# A nanobody against Cas2

The target is the CRISPR-associated protein Cas2 from Clostridium.

Target sequence: MNVYLITYHLDHHQHDENDNLSRKIKSLGSWGHVMPSAWIVTTSMTSEEIKSSIETVIEANTLFFISKITPDHAGFLHKGALPWISECVNKDSESSDS

Starting nanobody, numbered sequentially along the chain: QVQLVESVGGLVQPGDSLRLSCAASGPSFSKLTIAWFRQVPGKEREFVSHIERDGDTYYADSVEGRFTISRDSAKRTVYLQMNTLAPEDTAAYYCAALKSEFLIKGSPDIYDSWGQGTLVTVSS

Modelled complex:
Amino acid sequence: MNVYLITYHLDHHQHDENDNLSRKIKSLGSWGHVMPSAWIVTTSMTSEEIKSSIETVIEANTLFFISKITPDHAGFLHKGALPWISECVNKDSESSDS
Amino acid sequence: QVQLVESVGGLVQPGDSLRLSCAASGPSFSKLTIAWFRQVPGKEREFVSHIERDGDTYYADSVEGRFTISRDSAKRTVYLQMNTLAPEDTAAYYCAALKSEFLIKGSPDIYDSWGQGTLVTVSS
């Protein structure tokens, strides 16, 4: 399993695109919606596979970014989020050969 | 400060149905995500279902198709309709509330307020 940050930019008038993108992200695996336009997802998919999936539900010019989360992360999020991210990353670390 | 009160649970037979309610008092009912968790003694709390502020619903695999979560805004109440109950559903059931748009599927740690819990026993 891999842990990803998915972030994007949508204007407030793009509510249909936002609904479709949210549903797509929730379909990828275990998920956390941590900021208005930022999600943490655990999945066996690669970042390229996630990108291809997201592209089916957004307009061609929509900005988005996907990055793997490592043990070196920090932030200030709502209660429970950072412990959950750390758990997800630790499970991913247990699966790797490093 | 959201306060949550669960209905009285019960003792039922396998195959029976039961509906739990969670009445919410305090501000901003329309902005809450409400969830149900359950706990068997000696085990960690298990996610059952949640309903988001926009009405979207999610279920644990073990209850999907049998349980339905719903919201009545006029009564400020969330319901859990439990059909086709089995002994494996025996647990203390807790409702929980989250004010934030922040949401993690299935994590109890994000919730701000908890009910006291209600026991559901399905005889074997």
């Amino acid at each position: 399993m891999n842990v990803y940050l998915i972030t994007y930019h949508l204007d407030h008038h793009q509510h249909d695109e936002n609904d479709n993108l949210s549903r797509k992200i929730k379909s990828l695996g275990s998920w956390g919606h941590v900021m208005p336009s930022a999600w943490i997802v655990t999945t066996s998919m690669t970042s390229e596979e996630i990108k291809s999936s997201i592209e089916t539900v957004i307009e061609a010019n929509t900005l988005f970014f996907i990055s793997k989360i490592t043990p070196d992360h920090a932030g200030f999020l709502h209660k429970g989020a950072l412990p959950w991210i750390s758990e997800c990353v630790n499970k991913d670390s247990e699966s790797s050969d490093s | 400060q959201v306060q949550l009160v669960e209905s009285v649970g019960g003792l039922v037979q396998p195959g029976d149905s039961l509906r739990l309610s969670c009445a919410a008092s305090g501000p901003s009912f329309s902005k809450l995500t409400i969830a149900w968790f359950r706990q068997v003694p000696g085990k960690e709390r298990e996610f059952v279902s949640h309903i988001e502020r926009d009405g979207d619903t999610y279920y644990a695999d073990s209850v999907e198709g049998r349980f339905t979560i719903s919201r009545d805004s006029a009564k400020r109440t969330v319901y859990l309709q439990m059909n086709t109950l089995a002994p494996e559903d025996t647990a203390a059931y807790y409702c929980a509330a989250l004010k934030s748009e922040f949401l993690i599927k299935g994590s109890p740690d994000i919730y701000d307020s908890w009910g006291q819990g209600t026991l559901v026993t399905v005889s074997s």

All structures and outcomes here are computer predictions of how the two proteins fit together, and none has been measured.

## The middle of the CDR3 loop

The first design carries I110K, and computed binding drops sharply. In the starting nanobody, which is the initial baseline, Ile110 rests against the target's Gly80. With lysine, the model finds no reliable way to dock the two proteins. Glycine exposes only backbone, and a long, charged side chain probably covers it poorly, especially with the target's positive Lys79 next door.

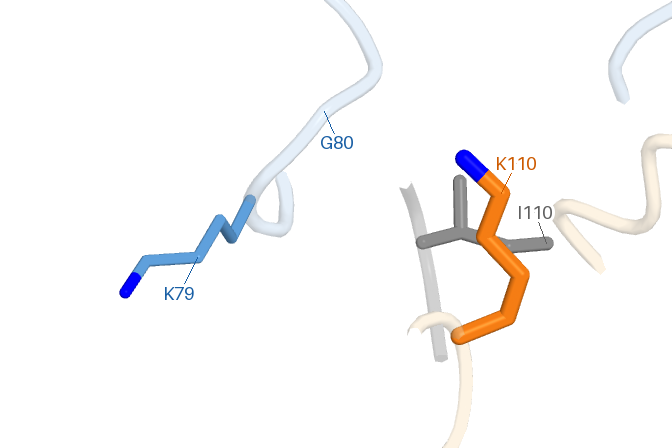
The I110K swap near target Lys79 and Gly80, with the old side chain in gray, the new one in orange and target residues in blue. Throughout, dashed lines are the polar contacts of just the one model drawn; the discussion ignores those that don't recur across predictions.

The L103F swap is disfavored by the calculation. The binder's Leu103 lies against target Trp31 and forms a main-chain hydrogen bond with target His33, whereas the phenylalanine variant has no dependable placement. Both target residues belong to a β-strand, and a rigid ring may be too bulky to let the two backbones approach.

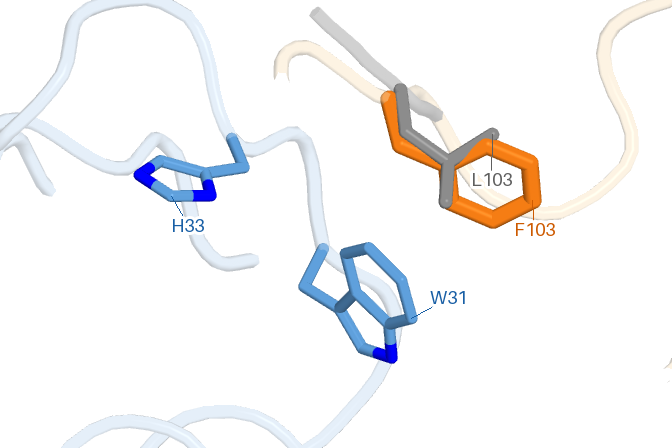
The L103F swap beside target Trp31 and His33.

With F102W, the nanobody is less likely to bind, by the model. Its Phe102 touches His33, Val34 and His78 of the target, and the docking becomes uncertain once tryptophan takes over. The side chain is still aromatic, so the likely difficulty is fitting a larger double ring among those residues.

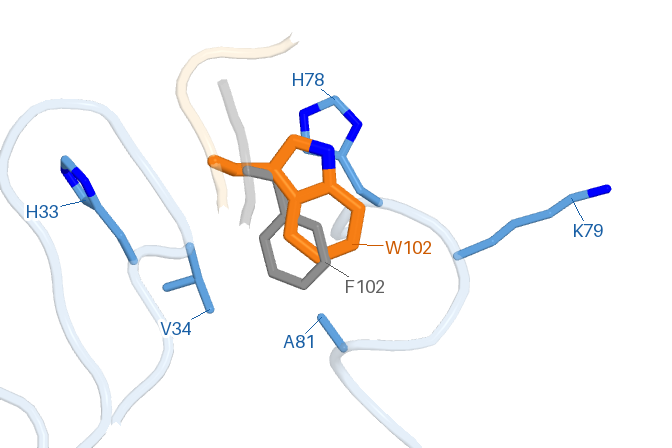
The F102W swap with target His33, Val34, His78, Lys79 and Ala81.

The I110V design outperforms the baseline in silico. Valine, one carbon shorter than isoleucine, leans on target His78 instead of Gly80. Elsewhere, binder Glu101 gains contact with His33 and binder Ile104 with His78, while Phe102 loses Val34 and Tyr111 loses its backbone hydrogen bond to Lys79. A smaller nonpolar side chain seems to let the loop settle differently. I110V is carried forward.

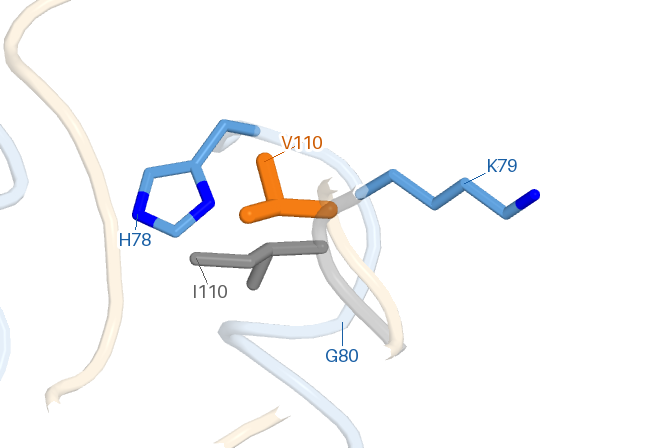
The I110V swap near target His78, Lys79 and Gly80.

F102N sends computed binding far down. In the new baseline, Phe102 spreads across target His33, Met35, Pro36 and His78, but the asparagine variant cannot be placed with confidence. A small polar amide is probably a poor cover for a patch that includes the nonpolar methionine and proline.

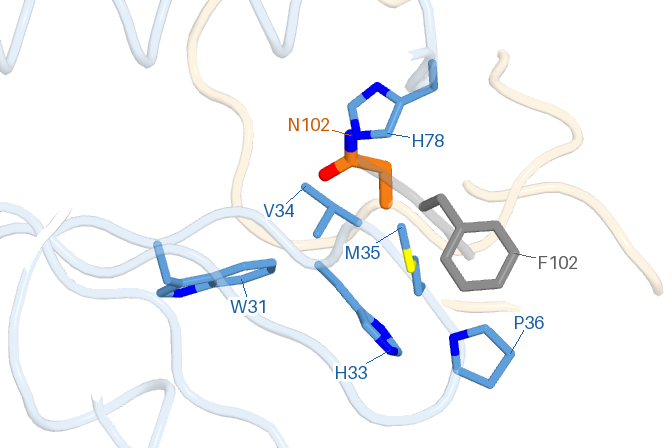
The F102N variant laid onto the earlier design's pose, with target Trp31, His33, Val34, Met35, Pro36 and His78.

The next design, D109I, underperforms in silico. The binder's Asp109 only grazes target Lys79 and Gly80, and isoleucine makes fuller contact with Gly80. However, the Glu101–His33 and Ile104–His78 contacts that arrived with Val110 disappear. The local gain may come at the cost of shifting the rest of the loop.

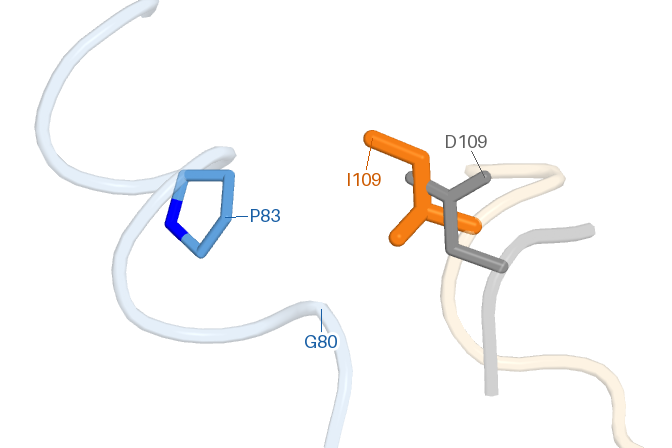
The D109I swap near target Gly80 and Pro83.

L103V is favored by the calculation. Valine keeps both of leucine's interactions, lying against target Trp31 and pairing its backbone with His33. Binder Val110 now touches Gly80, while Ile104 gives up His78. Valine's β-branched side chain suits an extended backbone, which may help it pair with the target's strand, and the result with phenylalanine also suggests limited room. The baseline becomes I110V+L103V.

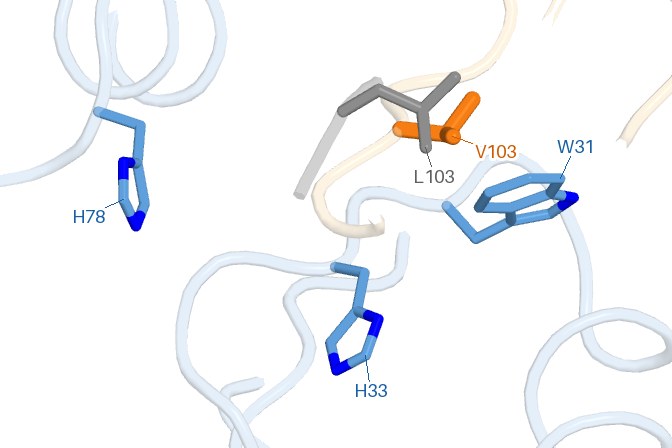
The L103V swap with target Trp31, His33 and His78.

Under F102H, the nanobody is far less likely to bind, by the model. The baseline's Phe102 contacts target His33, Val34, Met35, Pro36 and His78. Histidine stays against the last three and forms hydrogen bonds to His78 and the backbone of His33, while binder Asp112 gains a salt bridge with target Lys79. These added polar contacts evidently do not compensate. As with asparagine, the likely cost is burying a polar group where a hydrophobic one fits better.

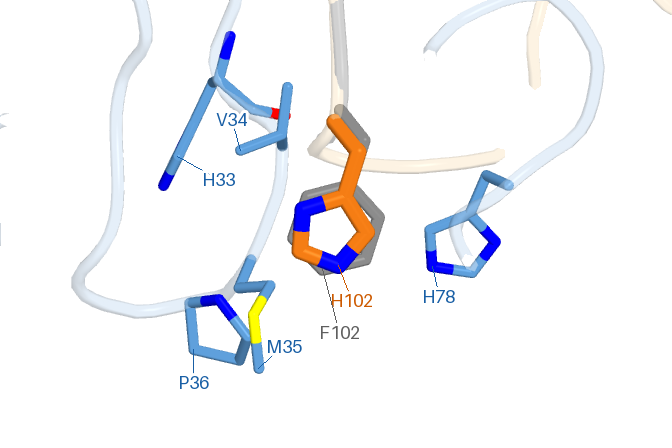
The F102H swap among target His33, Val34, Met35, Pro36 and His78.

The calculation strongly disfavors V110Y. Val110 sits against target Gly80, and with tyrosine in its place no trustworthy complex emerges. Taken with the results for lysine and isoleucine, this suggests a tight space that suits a short, nonpolar side chain.

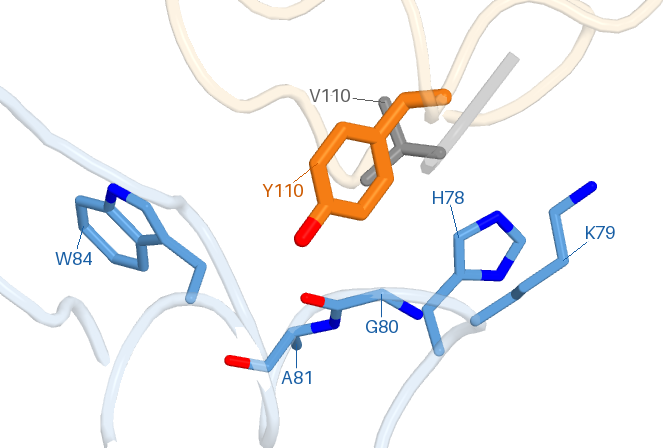
The V110Y swap with target His78, Lys79, Gly80, Ala81 and Trp84.

F102L leaves computed binding about where it was. Leucine keeps phenylalanine's contacts with target His33, Val34, Met35 and His78, loses Pro36, and adds a hydrogen bond from its backbone to His78. The site therefore appears to need a hydrophobic side chain of moderate size, which does not have to be aromatic. With no clear gain, the baseline keeps Phe102.

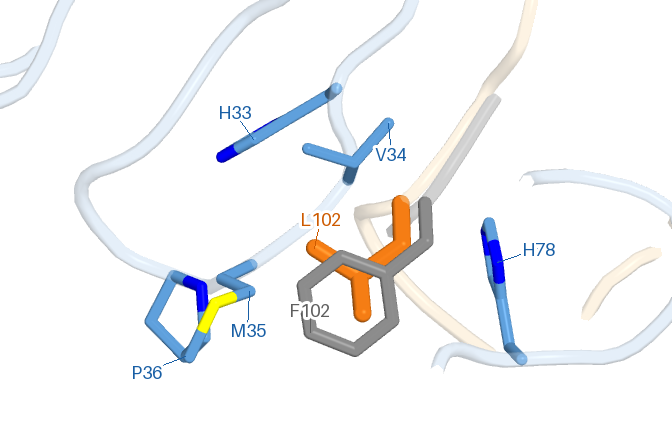
The F102L swap among target His33, Val34, Met35, Pro36 and His78.

## The base of CDR3 and the CDR2 loop

Computed binding goes up with K99S. Neither lysine nor serine at this position near the start of CDR3 makes a consistent contact with the target, so the contacts do not explain the gain. An indirect effect on the loop's shape or charge is possible. The swap is kept, making the baseline I110V+L103V+K99S.

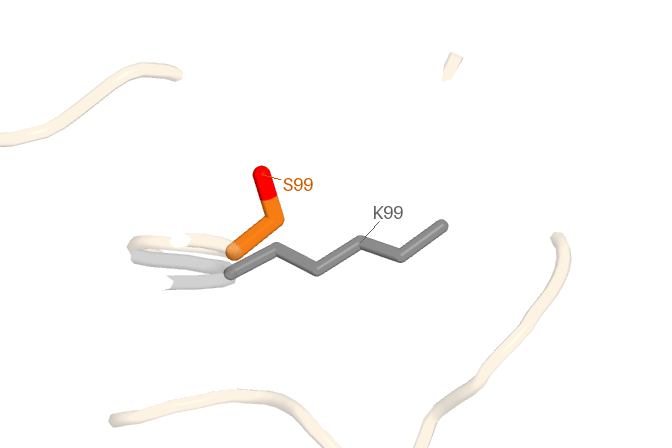
The K99S swap, with no target residue close enough to be drawn.

D54W, in CDR2, is disfavored by the calculation. Neither the aspartate nor the tryptophan touches the target steadily, and again the contacts offer no explanation. One possibility is that a negative charge is useful near the target's Arg23, even without a direct salt bridge.

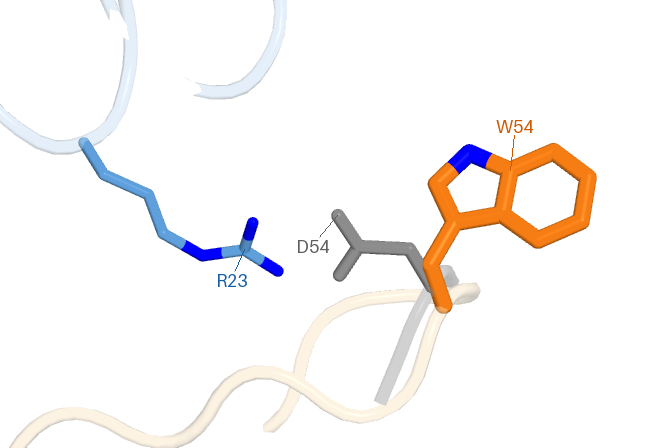
The D54W swap with target Arg23.

The E52Y design falls far behind the baseline in silico. The binder's Glu52 forms a salt bridge with Lys26, on a helix of the target, and the tyrosine variant has no well-defined docking. Tyrosine removes the complementary charge and adds bulk, and either could unsettle this part of the interface.

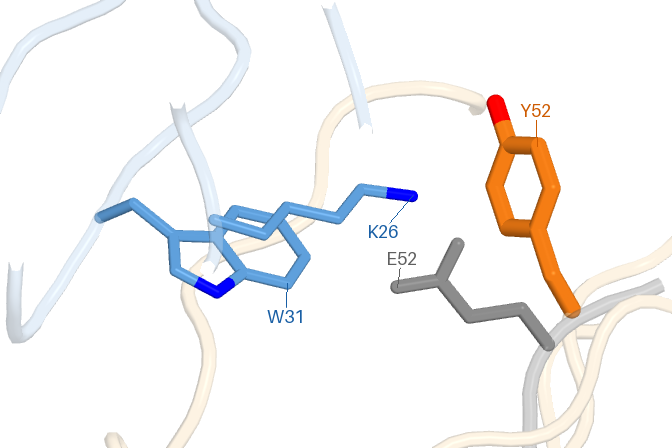
The E52Y swap near target Lys26 and Trp31.

## CDR3 beside Lys79, Trp84 and Trp31

With Y111G, computed binding falls steeply. In the current baseline, Tyr111 again hydrogen-bonds through its backbone to target Lys79. Glycine has the atoms to make that bond, yet the model can no longer position the nanobody reliably. The tyrosine side chain may support the loop's shape, which flexible glycine would loosen.

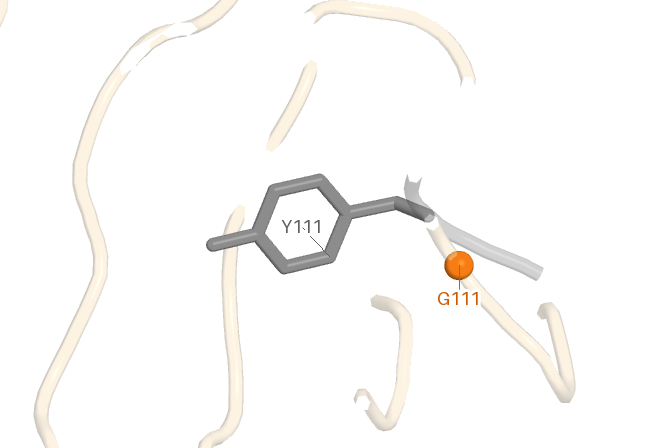
The Y111G swap, with no target residue close enough to be drawn.

I104H makes the nanobody much less likely to bind, by the model. Its Ile104 nestles against target Gly32, Ala81 and Trp84, a largely nonpolar site where a strand meets a helix. With histidine, the arrangement of the complex is uncertain. A flat, polar ring probably matches this site poorly in both shape and chemistry.

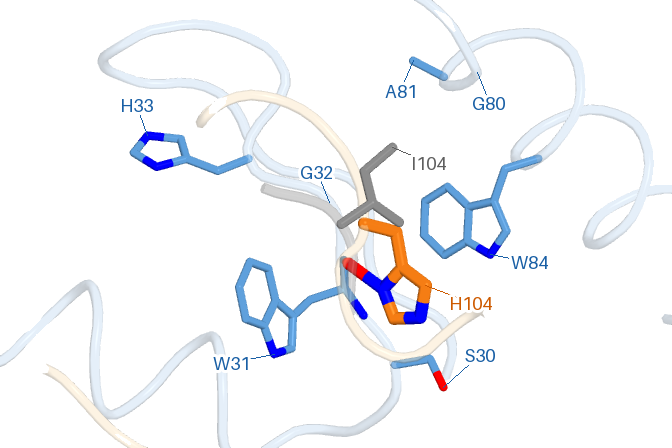
The I104H swap with target Ser30, Trp31, Gly32, His33, Gly80, Ala81 and Trp84.

Y111R is heavily disfavored by the calculation. The baseline's backbone hydrogen bond to target Lys79 gives way to a complex with no convincing orientation. Arginine might be repelled by that lysine, but uncharged glycine also fares badly here. The simpler inference is that both remove a ring that helps hold CDR3 in place.

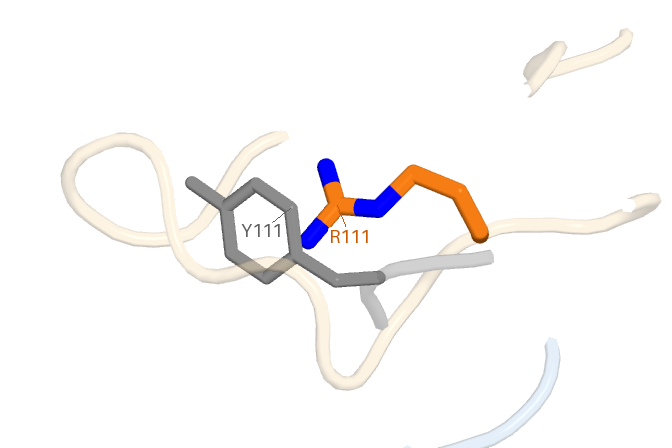
The Y111R swap, with no target residue close enough to be drawn.

The K105L design performs about as well as the baseline in silico. Lysine and leucine both pair their backbone with that of target Trp31, and both lie against that residue. Leucine can apparently stand in for the hydrocarbon part of lysine, and the charge seems to matter little. Lys105 stays.

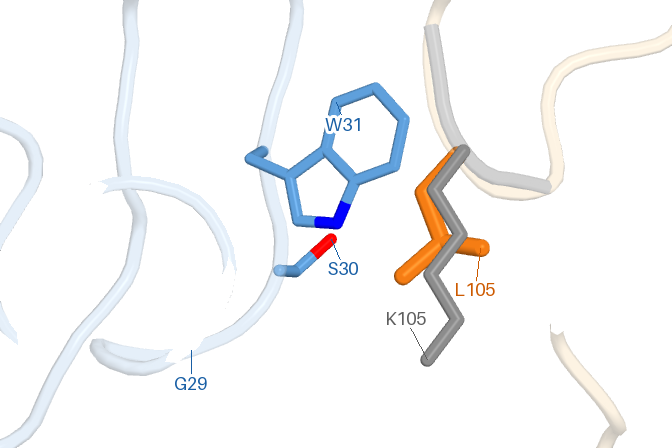
The K105L swap beside target Gly29, Ser30 and Trp31.

## The whole interface

The best design is I110V+L103V+K99S. Its computed binding is far better than that of the starting nanobody, although the predicted interface is only moderately confident.

Final sequence: QVQLVESVGGLVQPGDSLRLSCAASGPSFSKLTIAWFRQVPGKEREFVSHIERDGDTYYADSVEGRFTISRDSAKRTVYLQMNTLAPEDTAAYYCAALSSEFVIKGSPDVYDSWGQGTLVTVSS

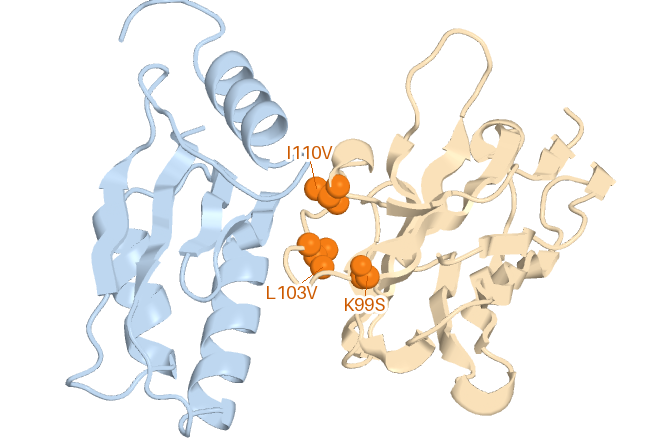
The final complex, with the target in pale blue, the binder in pale orange and the side chains that differ from the start as orange spheres.

The predictions favor a binder whose CDR3 runs along the target's strand from Trp31 to Met35. Binder positions 103 and 105 make main-chain hydrogen bonds to His33 and Trp31. Compact valine is preferred at 103, while 105 accepts lysine or leucine. Position 102 needs a medium-sized hydrophobic residue, phenylalanine or leucine, against target His33, Val34, Met35 and His78. Isoleucine suits 104, against Gly32, Ala81 and Trp84, though histidine is the only alternative tried.

At the target's Lys79–Gly80 loop, the model prefers valine at binder position 110 and tyrosine at 111. It also favors Ser99 over lysine and Asp109 over isoleucine, although neither makes extensive contact with the target. In CDR2, acidic residues meet the target's basic helix, Glu52 pairing with Lys26 and Asp56 with Arg23, while Tyr58 touches Lys26 and Trp31. Of these three binder residues, only Glu52 is tested by a swap.

The changes to avoid, by these predictions, are larger rings at 102, 103 and 110, polar side chains at 102 and 104, lysine at 110, loss of Tyr111, and aromatic replacements for the acids at 52 and 54. The three favored swaps all make a side chain smaller, and the two at the contact surface keep it hydrophobic.